# Design review: a nanobody against a Roseibacillus histidine phosphatase family protein

The binder covers a patch of the target built mostly from loops, with two strand residues and the end of a helix contributing. The patch mixes greasy side chains with acidic ones, so a good partner has to offer both hydrophobic surface and well-placed polar or positive groups. The target is a histidine phosphatase family protein from Roseibacillus, and the sequence used may be only one of its domains. The binder is a nanobody.

Target sequence: MELFLVRHGKAEDIAPDRTDAGRRLTSKGWKQARAVGRLLVELGHSPDLVLSSPRERARETAAGILHAAALPEQPVVQEWLDFHLHPETVMAELAALPAELERVVLVGHEPSFSALVNWLLGAEAGYCEMKKAALAHFQLAPPSRQGALLKMLVPPRVLIG

Starting nanobody sequence: QVQLQESGGGLVQAGGSLRLSCAASEHWDIILSMGWFRQAPGKEREFVAAIRGFDDSTYYADSVKGRFTISRDNAKRTQYLQMSSLKPEDTAVYYCAASFLRGTDPRSNDYKYWGQGTQVTVSS

This is the structural model for those sequences.
Amino acid sequence: MELFLVRHGKAEDIAPDRTDAGRRLTSKGWKQARAVGRLLVELGHSPDLVLSSPRERARETAAGILHAAALPEQPVVQEWLDFHLHPETVMAELAALPAELERVVLVGHEPSFSALVNWLLGAEAGYCEMKKAALAHFQLAPPSRQGALLKMLVPPRVLIG
Amino acid sequence: QVQLQESGGGLVQAGGSLRLSCAASEHWDIILSMGWFRQAPGKEREFVAAIRGFDDSTYYADSVKGRFTISRDNAKRTQYLQMSSLKPEDTAVYYCAASFLRGTDPRSNDYKYWGQGTQVTVSS
Repeated sequence: MELFLVRHGKAEDIAPDRTDAGRRLTSKGWKQARAVGRLLVELGHSPDLVLSSPRERARETAAGILHAAALPEQPVVQEWLDFHLHPETVMAELAALPAELERVVLVGHEPSFSALVNWLLGAEAGYCEMKKAALAHFQLAPPSRQGALLKMLVPPRVLIG
Repeated sequence: QVQLQESGGGLVQAGGSLRLSCAASEHWDIILSMGWFRQAPGKEREFVAAIRGFDDSTYYADSVKGRFTISRDNAKRTQYLQMSSLKPEDTAVYYCAASFLRGTDPRSNDYKYWGQGTQVTVSS
């Protein structure tokens, strides 16, 4: 399995409905999401599946990735990608996915995603940084901590200035 | 792994109707294609109908066009094959199939996931 962890793009400070969950991407956040999608296609990693946290900014990031990759489906929302993500739960959910899925994108949040990256590397917290729209690529053979290999960590500045 | 379960098969007289159902044990929301295939004794499994999960595009074998309708109900997480104007030639085991990949041709036998089948028998 090729796993792609994407922190949601830049979001507005205040949602139209005044909730954190309703905070939307800025225009920069949309550019970031599309740039991630284009990079995945350019690298030969067009996603088989894009999963998102229920937060609007994550769903919009996932939609931007799909659109830039010319993929017609909608993002699939997963509650286990929301705040307080547990790395063991993520691995169990990935292992339960249909075995034919090879390229899986997860869109989520900090500090959960940097914690997940550190955990997959066998490290404690504080050894990686995932800025908004950052992309981490792991090869999982199988979907487990023991099977994890970090292939790439790309800051958003590399995707767009 | 996802399990597919067919139901609704049985014995029906020629000209009659049956409705087949296919339920997925998990991952309904990410299935990209679902199909029905049939196999009569001593014959190869043949395509009957398919539906795409994201746009509900439908595909039919020429032998069933105008008689069979494929649909799905996302609330019930179930796919349906409505069979009408049944003929003795429609007698077969009917298999539900699913794929999670875009590249799967809906009409081909390249689906990864298959049900156990349900018998449909059309008497003259």

Residues are numbered sequentially along each chain as shown, not by an antibody scheme. Every structure and every outcome below was computed; nothing was measured.

On the target, the hydrophobic part of the patch comprises L49, L51, L71, P72, V76, L97, P98 and L101, and the acidic part D48, E73 and E100. In the starting model, the binder's CDR1 placed I30 against the target's L49, V76 and P98, while the H27 side chain hydrogen-bonded to the backbone of A96. In CDR2, F54 lay against P72 and E73. CDR3 did the rest: F100 met P98, E100 and L101; L101 touched D48 and E100; R102 formed a salt bridge with E73; K112 and Y113 lay near E100.

## L32K with M34L

The first candidate changed two CDR1 residues, L32K and M34L. In this variant, the binder's hold on the target was predicted to be stronger, and the pair was carried forward as the current lead. L32 had made no lasting contact with the target, whereas K32 came into light contact with the target's D48, L49 and E73. Residue 34 touched nothing on the target in either form. A positive charge near two acidic residues may have helped, but the two substitutions were not separated.

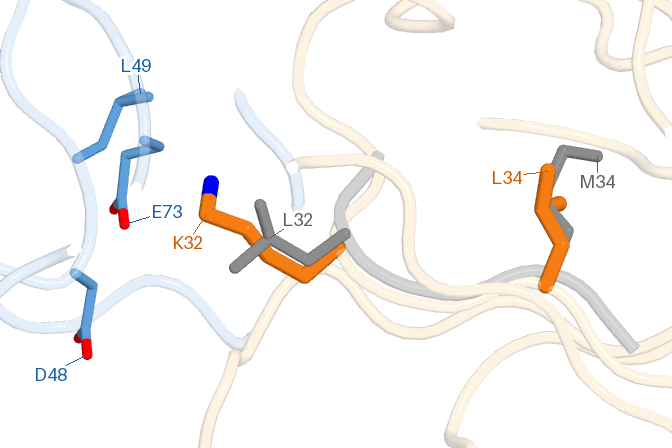
Close-up of L32K and M34L, with the old side chains gray, the new ones orange and the target's D48, L49 and E73 blue. In every panel, a dashed line is a polar contact in that particular model; the discussion ignores those that don't recur across predictions.

## I30F with F100N

This candidate paired I30F in CDR1 with F100N in CDR3. For this variant, binding to the target probably deteriorated, with a large predicted loss, and the current lead stayed. F30 kept the target's L49 and V76 but exchanged P98 for L97. N100 hydrogen-bonded to E100 and still touched L101, yet gave up P98 and the backbone hydrogen bond that F100 had made to E100. The binder's Y113 also lost P98. A likely reason is that asparagine, small and polar, could not replace a large aromatic ring on a greasy surface, although this pair alone could not show which substitution was responsible.

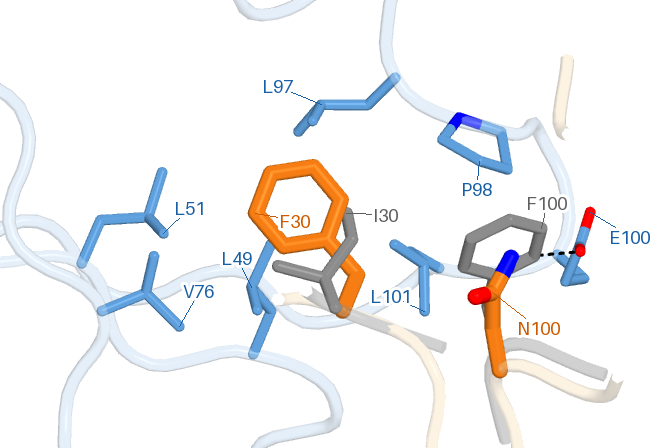
Close-up of I30F and F100N near the target's L49, V76, L97, P98, E100 and L101.

## F100L with Y113F

Both substitutions here, F100L and Y113F, fell in CDR3. Honestly, the double mutant looked like a large step backward in the prediction, and it was dropped. In the current lead, F100 covered the target's P98, E100 and L101, and Y113 touched P98 and E100 while its side chain hydrogen-bonded to the backbone of A99. With both changed, the model no longer settled on a reliable placement, so no new contacts can be read. Leucine has no aromatic ring and phenylalanine lacks tyrosine's hydroxyl; either loss may have mattered.

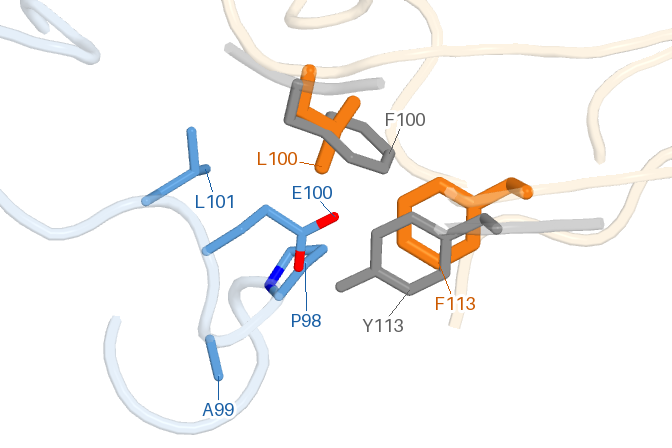
Close-up of F100L and Y113F near the target's P98, A99, E100 and L101.

## I30L with Y113F

The next candidate combined I30L in CDR1 with Y113F in CDR3. Its predicted binding to the target underperformed the current lead, which was retained. L30 held on to the target's L49 and V76 but lost P98. F113 still lay against P98 and E100, but without a hydroxyl it could not keep the hydrogen bond to the backbone of A99. K32 gained contact with E73, which evidently did not compensate in the model. Each substitution removed one contact, and the pair does not say which loss counted for more.

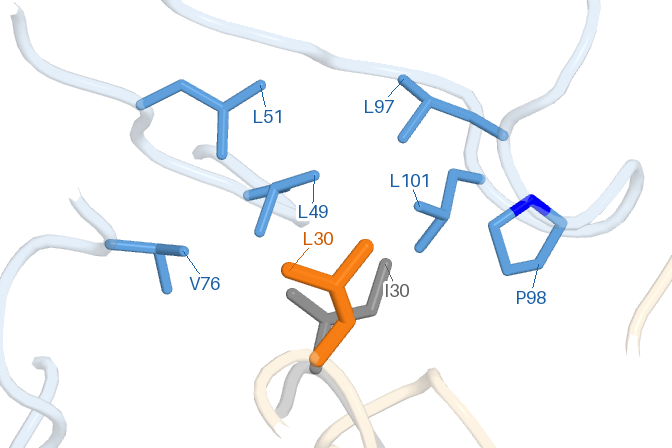
Close-up of I30L near the target's L49, V76, L97 and P98.

## F100N with L101N

Two neighboring CDR3 residues became asparagine: F100N and L101N. According to the prediction, the pair made the binder far worse at holding the target, and the current lead stood. Before the change, F100 covered the target's P98, E100 and L101, and the binder's L101 sat beside D48, E100 and the target's own L101. Afterward, the model gave no trustworthy placement for the binder. Replacing two hydrophobic side chains with polar ones probably stripped CDR3 of much of its greasy contact, though their shares cannot be divided.

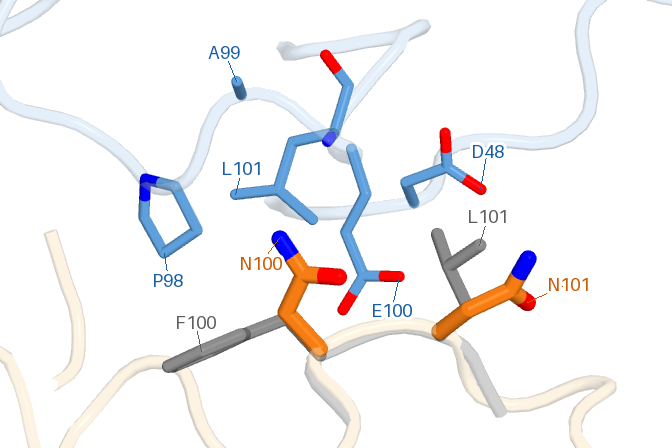
Close-up of F100N and L101N, with the variant laid onto the earlier design's pose, near the target's D48, P98, A99, E100 and L101.

## H27I with K32F

This candidate changed two CDR1 residues, H27I and K32F. In this variant, the binder's hold on the target was predicted to be much weaker, so neither substitution was kept. H27 had hydrogen-bonded through its side chain to the backbone of A96 and rested on L97 and P98; I27 made no lasting contact. F32 also lost the light contacts K32 had made with D48, L49 and E73. The binder's V2 picked up P98, a small replacement. Isoleucine cannot form histidine's side-chain hydrogen bond, which may explain part of the loss, but K32F remains a possible contributor.

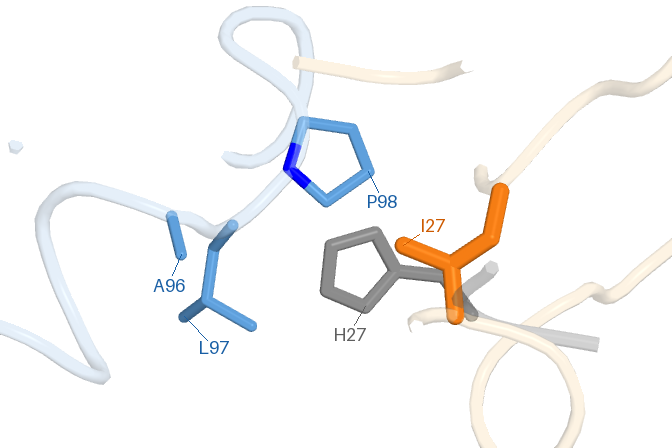
Close-up of H27I near the target's A96, L97 and P98.

## I30F

Here I30F was tried alone. For this variant, binding to the target probably persisted about unchanged, and the current lead stayed in place. F30 kept L49 and V76, lost P98, and reached L51 and L97 instead. Around it, Y113 gained a hydrogen bond to E100 but lost P98, while F100's backbone hydrogen bond to E100 and K112's contact with E100 disappeared. The larger aromatic side chain probably found enough hydrophobic surface to offset what it gave up. Since I30F was nearly neutral here, the large loss predicted for I30F with F100N points mainly to F100N.

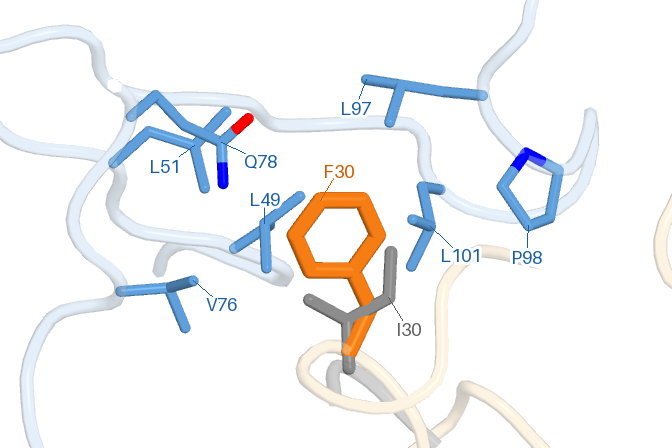
Close-up of I30F near the target's L49, L51, V76, L97 and P98.

## K32L with F54P

This candidate joined K32L in CDR1 to F54P in CDR2. Honestly, the double mutant looked like a wash in the prediction, and it was not adopted. L32 rested on E73, where K32 had lightly touched D48, L49 and E73. P54 kept P72 but let go of E73. Elsewhere, Y113 gained a side-chain hydrogen bond to the backbone of E100, while R102 lost its contact with L71. The two substitutions may each have done little, or their effects may have canceled; the contacts do not settle it.

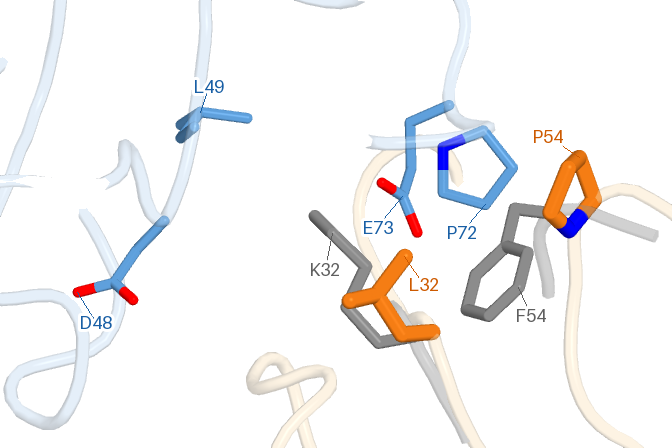
Close-up of K32L and F54P near the target's D48, L49, P72 and E73.

## F54Y

A single CDR2 substitution followed, F54Y. Its predicted binding to the target roughly paralleled the current lead, which remained unchanged. F54 had sat against P72 and E73, and Y54 did the same. Tyrosine keeps the aromatic ring and adds a hydroxyl, but no new hydrogen bond to the target appeared. With the same neighbors and a similar shape, a near-neutral result is unsurprising.

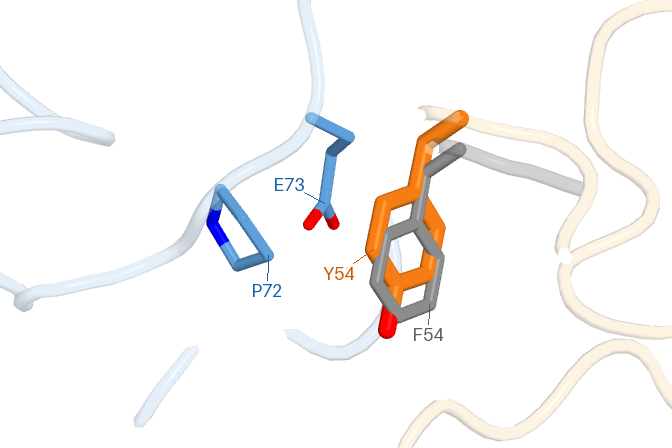
Close-up of F54Y near the target's P72 and E73.

## L101F with R102T

The next candidate changed adjacent CDR3 residues, L101F and R102T. According to the prediction, it made the binder far worse at holding the target, and the current lead was kept. F101 held the same neighbors as the binder's L101 had: D48, E100 and the target's L101. Residue 102 changed much more. R102 had formed a salt bridge with E73, hydrogen-bonded to the backbone of P47 and D48, and rested on L71; T102 kept only a hydrogen bond to E73 and contact with P72. The binder's F100 also lost its contacts with E100. Losing arginine's charge and reach is the likeliest reason, although L101F was not tested apart from it.

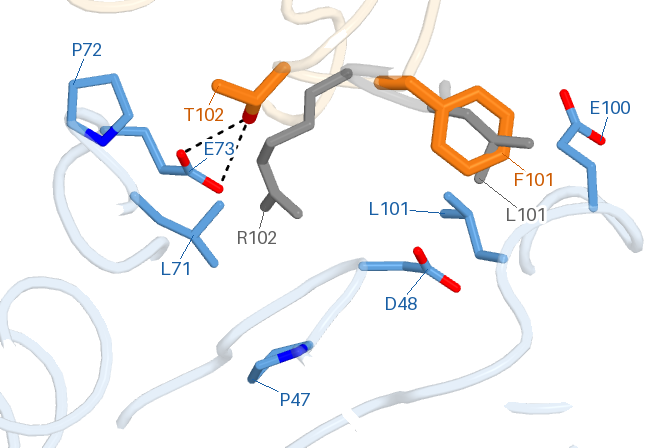
Close-up of L101F and R102T near the target's P47, D48, L71, P72, E73 and E100.

## F54S with G103S

This candidate paired F54S in CDR2 with G103S in CDR3. In this variant, the binder's hold on the target was predicted to be stronger, and both substitutions entered the current lead. S54 still touched P72 but no longer E73, which F54 had reached. Residue 103 had no lasting target contact before or after. The contacts therefore do not explain the gain, and it cannot be assigned to either serine.

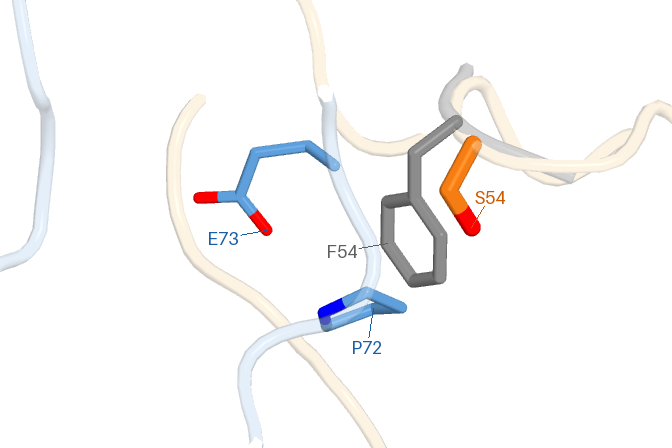
Close-up of F54S near the target's P72 and E73.

## F100G

F100G tested this CDR3 position by itself. For this variant, binding to the target probably deteriorated, again with a large predicted loss, and the current lead held. F100 had covered P98, E100 and L101 and made a backbone hydrogen bond to E100. With glycine there, the model found no dependable placement. Glycine has no side chain to cover hydrophobic surface, which probably accounts for much of the loss. This time no second substitution clouded the result.

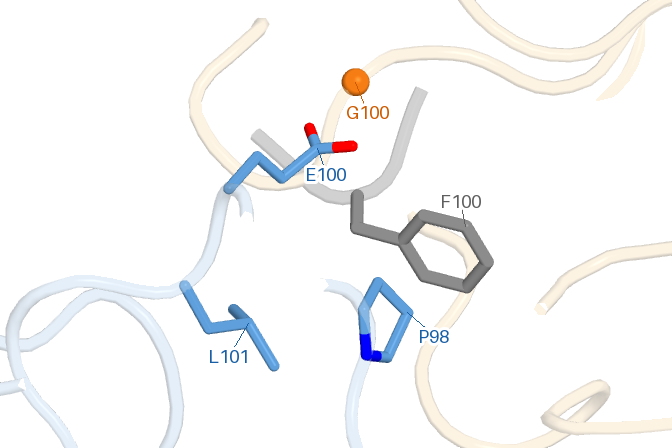
Close-up of F100G near the target's P98, E100 and L101.

## K112R with Y113I

Two residues late in CDR3 changed together, K112R and Y113I. Honestly, the double mutant looked like a step backward in the prediction, and it was set aside. R112 kept only a faint contact with E100, where K112 had rested more firmly. I113 lost everything Y113 had offered: contact with P98 and E100, and the hydrogen bond to the backbone of A99. F100's backbone hydrogen bond to E100 and the binder L101's contact with D48 went too. Isoleucine has neither a ring nor a hydroxyl, so Y113I is a plausible main cause, but the pair leaves this open.

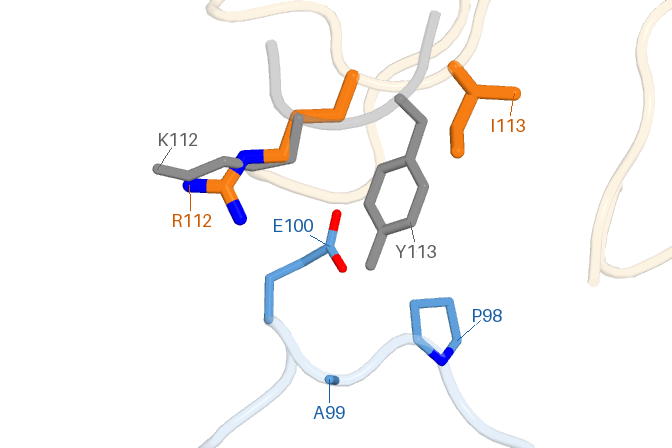
Close-up of K112R and Y113I near the target's P98, A99 and E100.

## K32E with S54M

This candidate combined K32E in CDR1 with S54M in CDR2. Its predicted binding to the target fell far short of the current lead, which stayed. In that lead, the K32 side chain hydrogen-bonded to the backbone of D48. E32 instead brought a negative charge close to the target's negative E73. M54 kept the contact with P72, while I30 lost P98. Repulsion between like charges is a reasonable explanation, though S54M may have contributed.

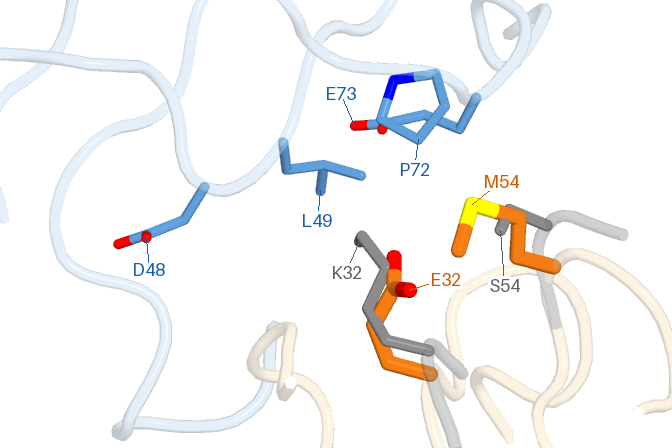
Close-up of K32E and S54M near the target's D48, L49, P72 and E73.

## I30L

I30L now came alone, in the updated background. According to the prediction, it made the binder worse at holding the target, and the current lead was retained. L30 kept L49 and V76 but lost P98, as it had beside Y113F. Q1 gained side-chain hydrogen bonds to the backbone of L97 and A99, while K32 lost its bond to the backbone of D48 and S54 lost P72. Leucine is as greasy as isoleucine but branches differently, so the fit against P98 probably suffered.

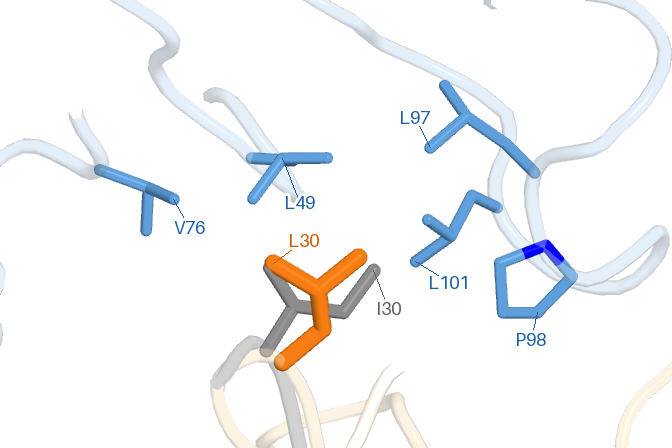
Close-up of I30L near the target's L49, V76, L97, P98 and L101.

## R107T

The last candidate was R107T, a single CDR3 substitution. In this variant, the binder's hold on the target was predicted to be stronger, and it became the new lead. Neither R107 nor T107 made lasting contact with the target. Elsewhere, S54 gained E73, K112 formed a salt bridge with E100, and Y113 hydrogen-bonded to E100; F100 lost its backbone hydrogen bond to E100 and its contact there. Those shifts accompany the gain, but they do not show how residue 107 caused it.

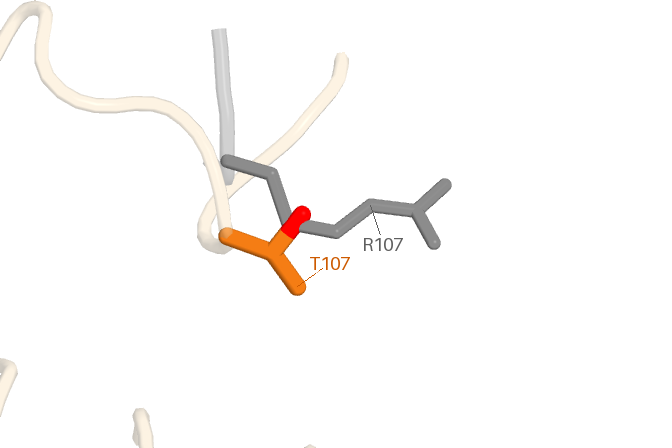
Close-up of R107T, with no target residue close enough to be drawn.

## The final design

The overall best was the R107T candidate, carrying L32K, M34L, F54S, G103S and R107T. It was predicted to bind far better than the starting design.

Final nanobody sequence: QVQLQESGGGLVQAGGSLRLSCAASEHWDIIKSLGWFRQAPGKEREFVAAIRGSDDSTYYADSVKGRFTISRDNAKRTQYLQMSSLKPEDTAVYYCAASFLRSTDPTSNDYKYWGQGTQVTVSS

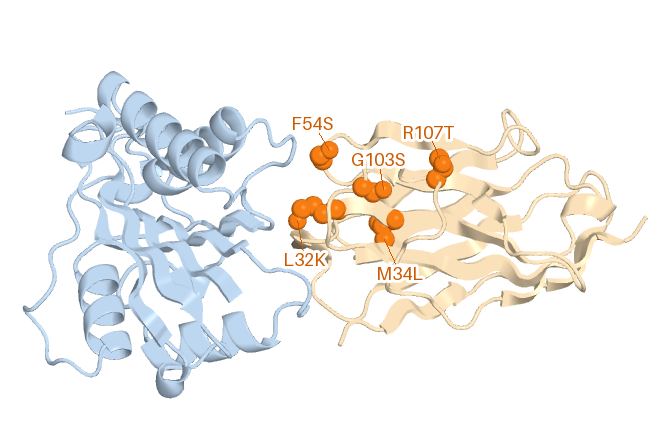
The whole final complex, with the target pale blue, the binder pale orange and the side chains that differ from the start shown as orange spheres.

## What this target wants from a binder

The predictions most clearly favored a large aromatic side chain at binder position 100, against the target's P98 and L101. Glycine alone was costly there, and asparagine and leucine appeared only in candidates with large predicted losses. At position 30, they favored isoleucine, with phenylalanine about as good; leucine lost P98 and did worse.

Around the acidic residues, the predictions favored keeping R102, which pairs with E73, and K112, which pairs with E100 in the final model. The evidence for both came from paired substitutions. Lysine suited position 32, but leucine was tolerated alongside F54P, so a positive charge may help without being essential. A negative charge facing E73 is best avoided.

H27 and Y113 also look worth keeping for their side-chain hydrogen bonds, though neither was tested alone. Position 54 was more forgiving: tyrosine was neutral, proline was neutral beside K32L, and serine arrived with a gain shared with G103S. Finally, R107T showed that a residue without direct target contact can still matter to the prediction, so such positions deserve testing, ideally one at a time.